Interviewer: We are discussing a two-helix minibinder of 80 residues against a bacterial WbqC family protein. Here are the two sequences.
The target, a WbqC family protein: MKQKKIAILQPNYIPWKGVFDLINQVDTFVFYDDVQYTKKDWRSRNKIKSPNGEYWLTVPISTKGKREQLIFEAEIDNTQIWQSKHYKSIWSSYNKAPYFEDYKYIIDEIYINNKWDKLVDLNIFSTKLISEALGIKVEWYKSSDYNFTGDKNGEKVVKLCKELNCNYFINGPASKDFMDHNLFEENNIQLKYMEYNYPEYKQLYPPFDHYVTVLDTLFHCGKNSDNFIFTKDKNER
The starting binder: MQTEEELLEELFDILQIIRLVIFSPDDVIIDMIEYVEELKENGISEEYKKEIKKLMKEFKKQMERLEELIEEFEEVLKEL

Predicted starting complex, target first:
Amino acid sequence: MKQKKIAILQPNYIPWKGVFDLINQVDTFVFYDDVQYTKKDWRSRNKIKSPNGEYWLTVPISTKGKREQLIFEAEIDNTQIWQSKHYKSIWSSYNKAPYFEDYKYIIDEIYINNKWDKLVDLNIFSTKLISEALGIKVEWYKSSDYNFTGDKNGEKVVKLCKELNCNYFINGPASKDFMDHNLFEENNIQLKYMEYNYPEYKQLYPPFDHYVTVLDTLFHCGKNSDNFIFTKDKNER
Amino acid sequence: MQTEEELLEELFDILQIIRLVIFSPDDVIIDMIEYVEELKENGISEEYKKEIKKLMKEFKKQMERLEELIEEFEEVLKEL
Repeated sequence: MKQKKIAILQPNYIPWKGVFDLINQVDTFVFYDDVQYTKKDWRSRNKIKSPNGEYWLTVPISTKGKREQLIFEAEIDNTQIWQSKHYKSIWSSYNKAPYFEDYKYIIDEIYINNKWDKLVDLNIFSTKLISEALGIKVEWYKSSDYNFTGDKNGEKVVKLCKELNCNYFINGPASKDFMDHNLFEENNIQLKYMEYNYPEYKQLYPPFDHYVTVLDTLFHCGKNSDNFIFTKDKNER
Repeated sequence: MQTEEELLEELFDILQIIRLVIFSPDDVIIDMIEYVEELKENGISEEYKKEIKKLMKEFKKQMERLEELIEEFEEVLKEL
């Protein structure tokens, strides 16, 4: 009997390689966008590795009077020139990388050719674009399209798995302590956790840092990026 | 002994770092403005006061870094 694999993860801003490794391991990926937005979190920020050390890119989000807003409701504060700043910062950090010119079109699309009013639209677009560049094939969904309620101990996650006919849920290891494993067993859903173990590549500016945007890997490694992002199990797809 | 091409490459590299450092202080000020607006709207929070103090310390560090980079640029330019 064939397993149908799913991952369910909040939409992150230009995520690190581990997110793309997760997406590549599943048949179905759900952007978990109907949960509460948290300020200064991976949804709105990430790191690049600059010649001046680690450097944070933060998308400015309108939060005044909206402390309980959901991720799909979050609006970008475009009174700030963040698209131009982020583009120039990425360019300054990566213009000497061996494959920068090959993948520059990604940041052109994200920061120059599009204007973003909603955080969720930015994050979904950029995640799909980068996944395409990595050759990832997956079916994409948003949790907000299903109107499931309540997520006590993973109840909404189980409802999404059932709705999408998936019996194998793969998640990041940080969630181990929050998930009700019995709930998944009772619903015949296998629950697995990622193990993040990636080789180093020659990053322009030492010391090496794994926890930067996946763009770092694309710019440094080019078409060899899958050797530094994906677990060896890719052959099972 | 550095060639003209090596000196020009060094000047270019310093300017790329200066660009990055210039963006950081503005972002820190924007963050402090947000915290001050929260205090104005919702009253005094010791947690937010602590965050503002941390951000001002970071701002000072970034300004010191910028001064160092300006001096470095000027020294390389003299050799050209």
Where on the target does the binder sit?

Designer: On a surface rich in lysine. One target helix offers Lys85, Lys88, Ser89, Trp91 and Ser92, a strand adds Tyr55, and the loops around them supply Lys39, Lys40, Pro51, Asn52, Pro60, Lys64, Arg67, Asp77, Gln80 and Lys96. The binder covers this mostly with its long first helix. Phe12 lies on the target's Trp91, Ile17 and Leu20 reach Pro51, and Phe23 covers Lys85 and Lys88. Acidic residues form salt bridges around them: Glu9 and Asp13 with Lys96, Asp26 and Asp27 with Lys85, Asp31 with Lys40, Glu34 with Lys39, and Glu41 with Lys64. From helix 2, Arg65 hydrogen-bonds to Asn52.

Interviewer: How far can we trust what follows?

Designer: The structures are computed, and every effect on binding comes from a structure prediction model's scoring of the interface, not from a measurement. Whether any of these designs really binds is unknown.

Interviewer: The first design carries Leu20Ser and Ser24Val, both in helix 1. Leu20 touches the target's Pro51, Tyr55, Ser89 and Ser92, and its backbone hydrogen-bonds to Tyr55. Ser24 only grazes Tyr55. Is this variant predicted to bind the target weaker than the running best, or stronger?

Designer: Weaker, most likely. The model finds no docked arrangement it trusts, so there are no new contacts to read. Serine is small and polar where leucine fills a greasy contact, which may be the reason, though the two edits come together. The starting binder remains the running best.

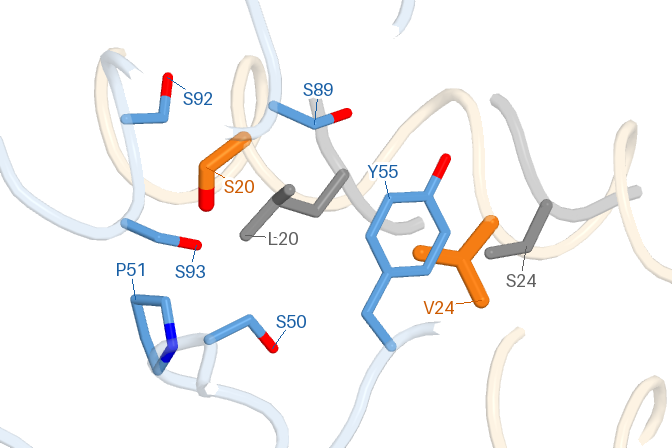
Leu20Ser and Ser24Val near the target's Pro51, Tyr55, Ser89 and Ser92, with old side chains gray, new ones orange and target residues blue. In every panel, a dashed line is a polar contact in that particular model; only those that persist from model to model count as bonds in the text.

Interviewer: Next is Ile30Tyr, further along helix 1, where Ile30 rests on the target's Gln80. We are deciding which designs to keep, so is this variant predicted to bind worse than the running best?

Designer: No, it is predicted to bind better, and it becomes the running best. Tyr30 still covers Gln80, and it adds contact with Pro60 and a hydrogen bond to Asp77. Tyrosine probably helps by pairing an aromatic ring with a polar group, which isoleucine lacks.

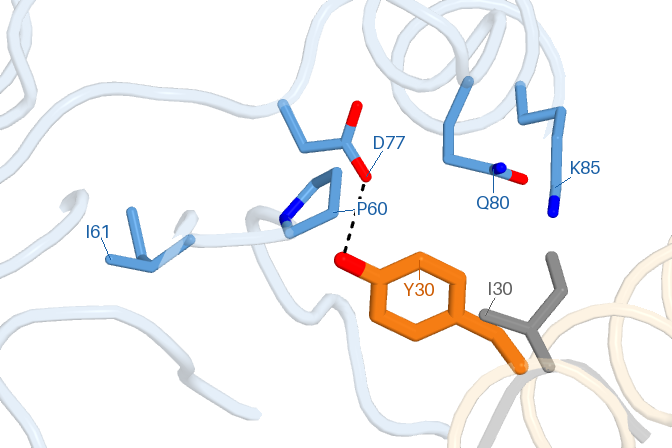
Ile30Tyr beside the target's Pro60, Asp77 and Gln80.

Interviewer: Now three helix 1 edits together: Ile17Val, Val21Leu and Phe23Asn. Ile17 touches the target's Pro51 and Asn52, Val21 grazes Asn52, and Phe23 covers Lys85 and Lys88. How does this variant compare with the running best in its predicted affinity for the target?

Designer: It is predicted to fall short, so the running best stands. Again no trustworthy pose emerges. Asparagine gives up the broad hydrophobic face of Phe23, a plausible cause, but the design can't separate the three edits.

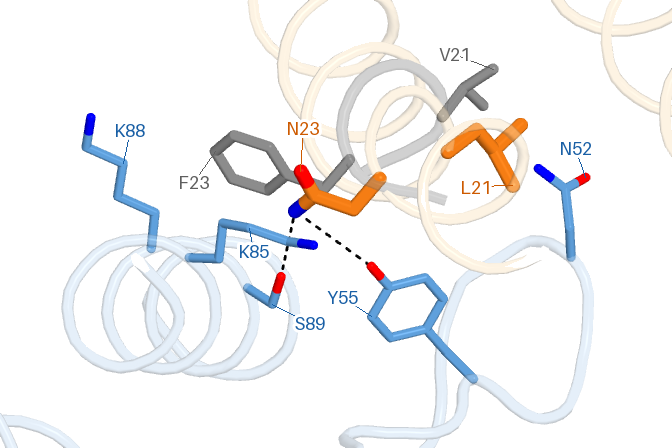
Phe23Asn and Val21Leu near the target's Asn52, Lys85 and Lys88.

Interviewer: Asn42Trp comes alone, near the end of helix 1, where Asn42 makes only marginal contact with the target's Arg67. Does it undermine what the running best already does well?

Designer: Yes, badly, according to the prediction, and the edit is dropped. The model loses confidence in the docked pose altogether. The contacts don't say why, since the old residue did so little there.

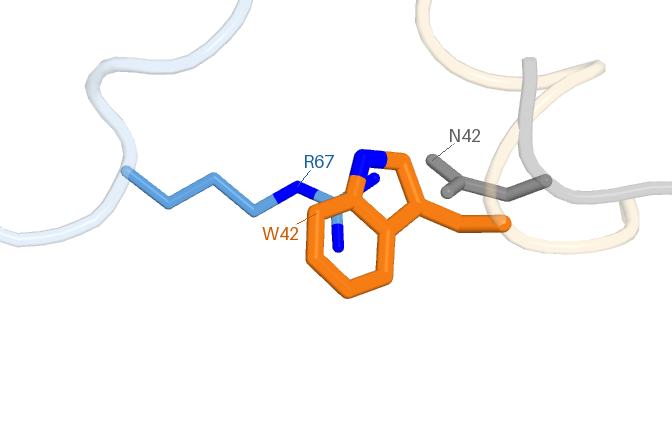
Asn42Trp laid onto the earlier design's pose, near the target's Arg67.

Interviewer: Ile22Leu and Ser24Arg are next, in helix 1. Ile22 has no steady contact with the target, and Ser24 just brushes Tyr55. Are these edits predicted to raise binding or to reduce it?

Designer: To raise it, most likely, so both are carried forward. Yet the contacts hardly change: Leu22 still has none, and Arg24 still only brushes Tyr55. Nothing at the interface explains the predicted gain or divides it between the edits.

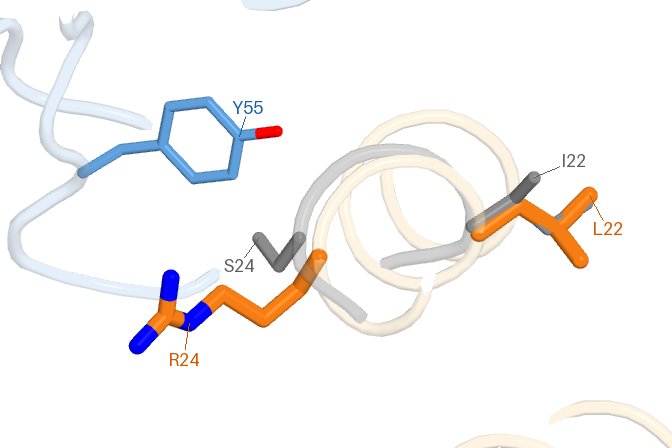
Ser24Arg and Ile22Leu, with the target's Tyr55.

Interviewer: Ile17Leu is a single edit, at the residue lying on the target's Pro51 and Asn52. Is its predicted binding weaker than the running best's, or stronger?

Designer: Weaker, most likely, and the isoleucine stays. Leu17 keeps Pro51 but loses Asn52. Both side chains are greasy and equal in size, so their different shape is the likely reason.

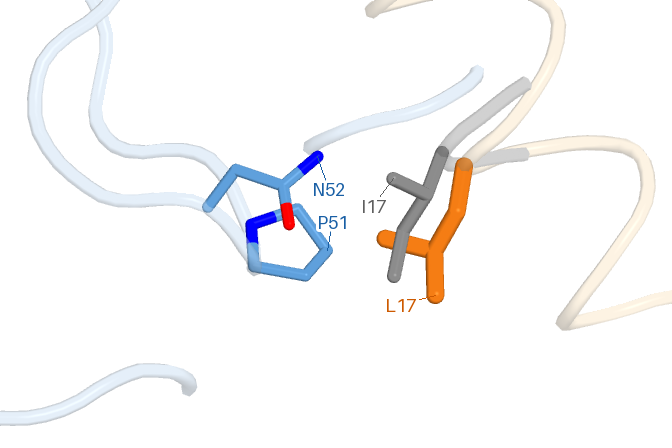
Ile17Leu beside the target's Pro51 and Asn52.

Interviewer: The next design combines Met1Gly, in the loop at the start of the chain, with Ile17Val and Asn42Trp in helix 1. Ile17 touches the target's Pro51 and Asn52, while Met1 and Asn42 have no steady contact. Is this variant predicted to bind worse than the running best?

Designer: Yes, far worse by the prediction, and nothing is kept. There is no reliable pose, so the contacts offer no explanation, and the blame can't be assigned among three edits.

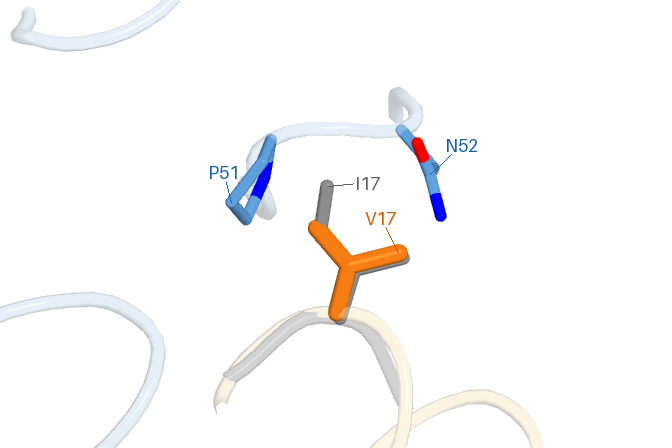
Ile17Val beside the target's Pro51 and Asn52.

Interviewer: Asp31Glu comes with Asn42Trp, both in helix 1. Asp31 forms a salt bridge with the target's Lys40, and Asn42 has no steady contact. How does the variant's predicted affinity compare with the running best?

Designer: The two are predicted to match closely, so the running best is unchanged. Glu31 keeps the salt bridge and also lies along Lys40, and Trp42 now rests on Arg67. Keeping the negative charge opposite Lys40 probably preserves that contact.

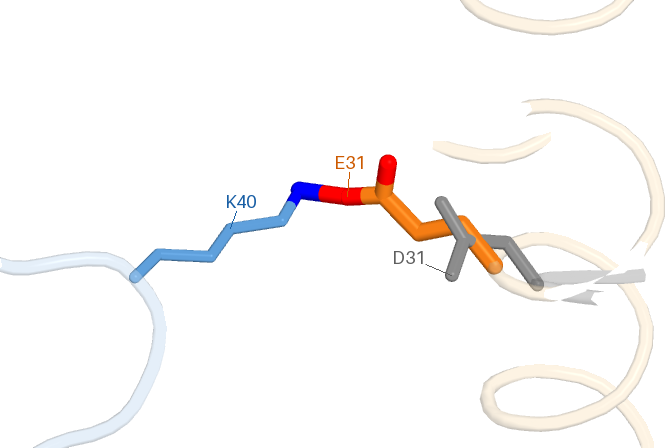
Asp31Glu facing the target's Lys40.

Interviewer: Here are Ile17Thr, Asp27Lys and Tyr30Gln, all in helix 1. Ile17 touches the target's Pro51 and Asn52, Asp27 forms a salt bridge with Lys85, and Tyr30 covers Pro60 and Gln80 and hydrogen-bonds to Asp77. Do these edits undermine what the running best does well?

Designer: Yes, severely, by the prediction, and all three are discarded. No confident docking survives. Lys27 would put a positive charge where an acid met Lys85, so repulsion is a fair inference, but any of the three could be at fault.

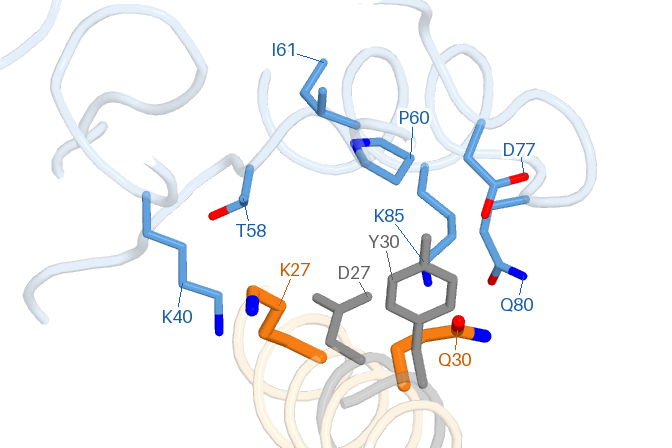
Tyr30Gln and Asp27Lys laid onto the earlier design's pose, near the target's Pro60, Asp77, Gln80 and Lys85.

Interviewer: Next are Arg19Met, Pro25Met and Asn42Trp in helix 1. Arg19 lies along the target's Lys88 and hydrogen-bonds to Ser92, while Pro25 and Asn42 have no steady contact. Relative to the running best, is predicted binding raised or reduced?

Designer: Raised by a large margin, most likely, and all three edits join the running best. Met19 still covers Lys88 but drops the hydrogen bond to Ser92. Trp42 lies on Arg67, and Met25 touches nothing. Elsewhere, Glu9 loses its salt bridge with Lys96, and Gln16 keeps its hydrogen bond to Ser92 but less of its contact. Removing Arg19's positive charge beside Lys88 may help, though no design isolates that edit.

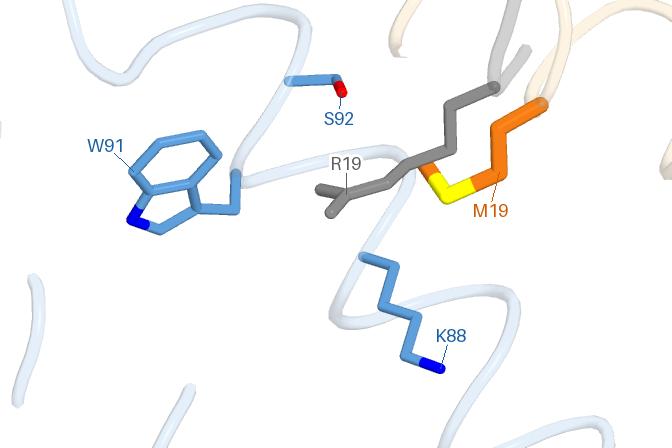
Arg19Met near the target's Lys88, Trp91 and Ser92.

Interviewer: Now Gln2Lys, in the opening loop, Gln16Val in helix 1 and Lys54Glu in helix 2. Gln16 hydrogen-bonds to the target's Ser92, and the other two have no steady contact. Is this variant's predicted binding weaker than the running best's, or stronger?

Designer: Weaker, most likely, so Gln16 stays. Val16 touches Ser92 but can't hydrogen-bond through its side chain, a probable cost. Glu9 regains its bridge to Lys96, while Leu20 loses contact with Ser92. Lys2 and Glu54 still touch nothing.

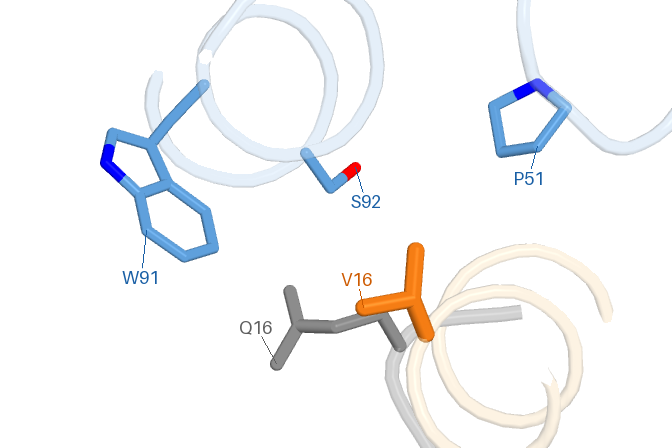
Gln16Val near the target's Pro51, Trp91 and Ser92.

Interviewer: Gln16Val also comes alone, at the same hydrogen bond to the target's Ser92. Is it predicted to bind worse than the running best?

Designer: Yes, far worse by the prediction, and it is not kept. The contacts shift just as before: the hydrogen bond goes, Val16 rests on Ser92, Leu20 loses Ser92, and Glu9 regains Lys96. The lost polar contact probably matters more than the regained salt bridge.

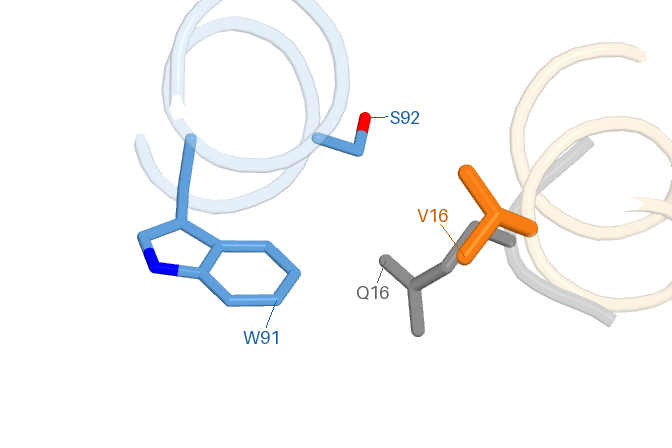
Gln16Val on its own, beside the target's Trp91 and Ser92.

Interviewer: Leu20Tyr is paired with Glu37Asp, both in helix 1. Leu20 touches the target's Pro51, Tyr55, Ser89 and Ser92, with a backbone hydrogen bond to Tyr55, and Glu37 forms a salt bridge with Lys64. How does the predicted affinity compare?

Designer: It is predicted to fall far short, so both edits go. Tyr20 keeps the old side-chain neighbors, adds Ser50, and hydrogen-bonds to Ser93 and to the backbone of Ser89 and Ser93, but the backbone bond to Tyr55 is gone. Asp27 and Glu41 also gain hydrogen bonds, to Tyr55 and to the backbone of Gly65. Asp37 loses Lys64, perhaps because its side chain is shorter. These losses may contribute, but the contacts don't fully explain so large a drop.

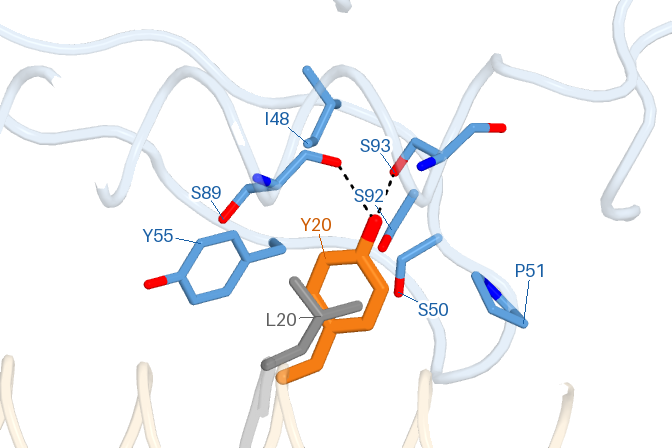
Leu20Tyr among the target's Pro51, Tyr55, Ser89, Ser92 and Ser93.

Interviewer: Ile44Tyr sits in the loop between the helices, where Ile44 has no steady contact with the target. Does it undermine the running best?

Designer: No, it is predicted to keep pace, without displacing the running best. Tyr44 doesn't reach the target either, which fits the unchanged result.

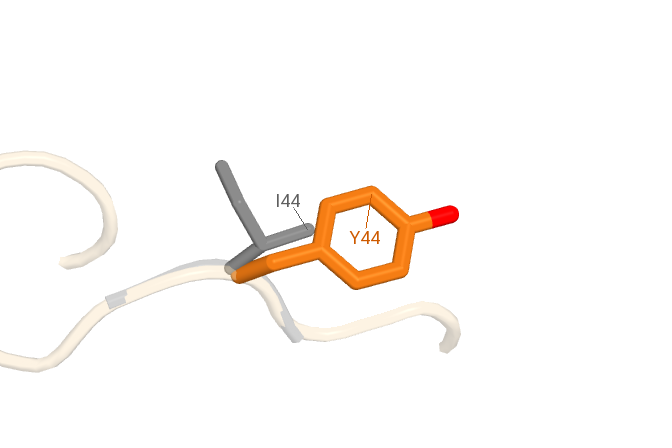
Ile44Tyr in the binder's loop, with no target residue close enough to draw.

Interviewer: Then Ile17Val with Lys54Glu and Leu55Gly, the latter two in helix 2. Ile17 touches the target's Pro51 and Asn52, and the others touch nothing steadily. Is binding predicted to rise or fall?

Designer: Neither, most likely, and the running best stays. Val17 holds both Pro51 and Asn52, and positions 54 and 55 remain clear of the target, so the interface is essentially preserved.

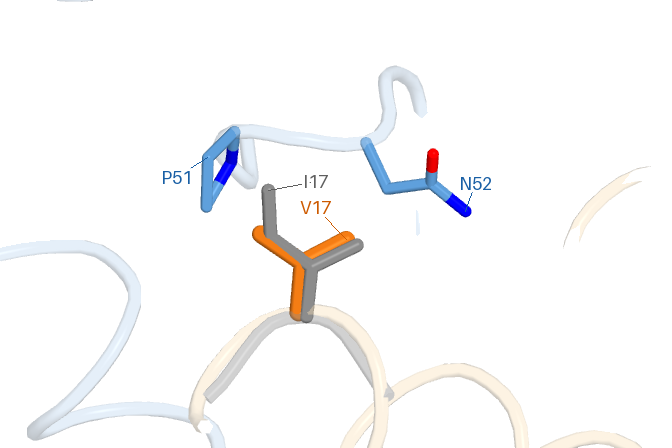
Ile17Val, from the design with Lys54Glu and Leu55Gly, beside the target's Pro51 and Asn52.

Interviewer: The next design has Gln16Leu and Trp42Asn in helix 1 and Arg65Gln in helix 2. On the target, Gln16 hydrogen-bonds to Ser92, Trp42 rests on Arg67, and Arg65 hydrogen-bonds to Asn52. Is its predicted binding weaker or stronger than the running best's?

Designer: Weaker, most likely, so none is adopted. Leu16 turns to Trp91 and loses the hydrogen bond, Asn42 scarcely meets Arg67, and Gln65 keeps its bond to Asn52. Leu20 also loses Pro51, and Tyr30 loses Pro60 and Asp77. Leucine's lack of a polar group may be part of the cause, but the edits come together.

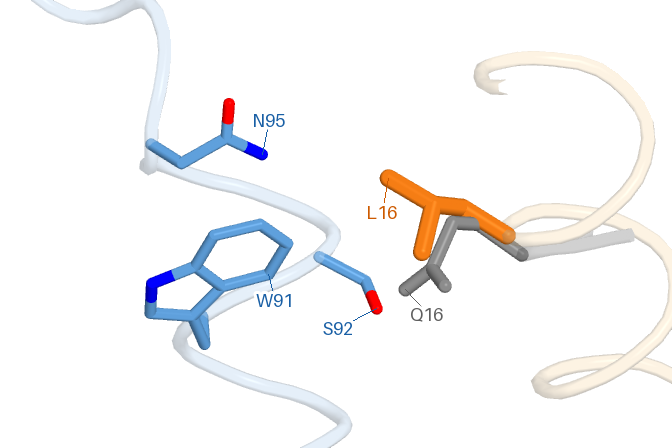
Gln16Leu near the target's Trp91, Ser92 and Asn95.

Interviewer: Ile17Val returns, now with Lys60Leu in helix 2. Ile17 touches the target's Pro51 and Asn52, and Lys60 touches nothing steadily. Is this variant predicted to bind worse than the running best?

Designer: No, about the same by the prediction, so the running best stands. Val17 keeps both neighbors and Leu60 stays away from the target, consistent with little change.

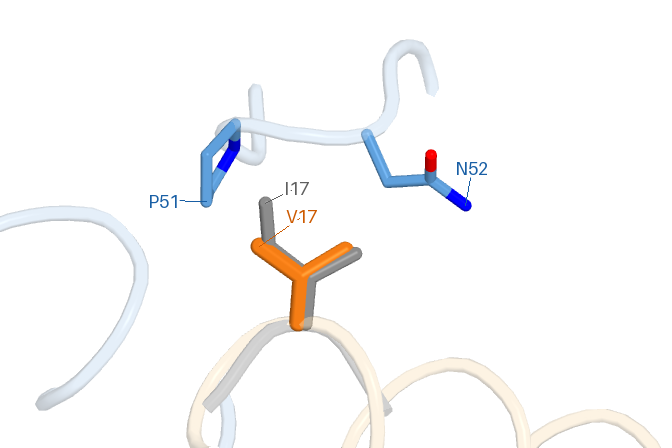
Ile17Val, from the design with Lys60Leu, beside the target's Pro51 and Asn52.

Interviewer: And Ile17Val by itself, at the same contact with the target's Pro51 and Asn52? How does its predicted affinity compare?

Designer: It is predicted to match the running best closely, and isoleucine is retained. Val17 holds the same two residues, probably because it is also a branched, hydrophobic side chain, only slightly smaller.

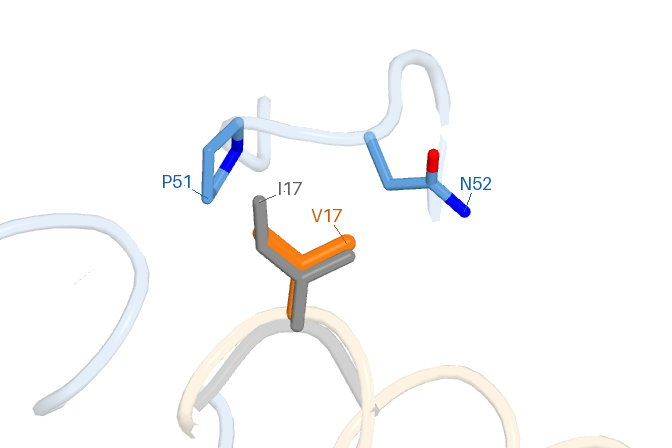
Ile17Val as a single edit, beside the target's Pro51 and Asn52.

Interviewer: Which design is the overall best?

Designer: The one with Ile30Tyr, then Ile22Leu and Ser24Arg, then Arg19Met, Pro25Met and Asn42Trp. It is predicted to bind far better than the starting binder.
The best design: MQTEEELLEELFDILQIIMLVLFRMDDVIYDMIEYVEELKEWGISEEYKKEIKKLMKEFKKQMERLEELIEEFEEVLKEL

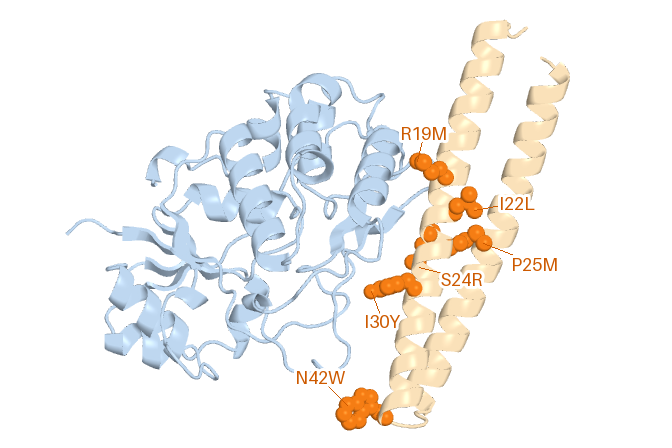
The whole complex, target pale blue and binder pale orange, with the side chains that differ from the start as orange spheres.

Interviewer: So what does this target want from a binder?

Designer: The predictions favor a helix with a greasy stripe flanked by acids. Position 17 wants a branched hydrophobic side chain against the target's Pro51 and Asn52: valine matches isoleucine, while leucine does worse. Leucine suits position 20, though both replacements there come with other edits. Position 16 wants a polar side chain that can hydrogen-bond to Ser92, and valine alone is predicted to be costly. Tyrosine at 30 is the clearest single gain, reaching Pro60, Gln80 and Asp77.

Interviewer: And the charges?

Designer: The predictions favor acids opposite the lysines: Asp13 at Lys96, Asp26 and Asp27 at Lys85, Asp31 at Lys40, and Glu37 at Lys64. At 31, glutamate seems tolerated. A lysine at 27 looks unwise, though it is only tried alongside other edits. Methionine at 19 and tryptophan at 42 belong to the largest gain, but their shares are unknown, and tryptophan at 42 fares badly alone in an earlier background. Its value therefore seems to depend on its surroundings. The broader caution is that extra contacts don't guarantee a better prediction, as Leu20Tyr with Glu37Asp shows.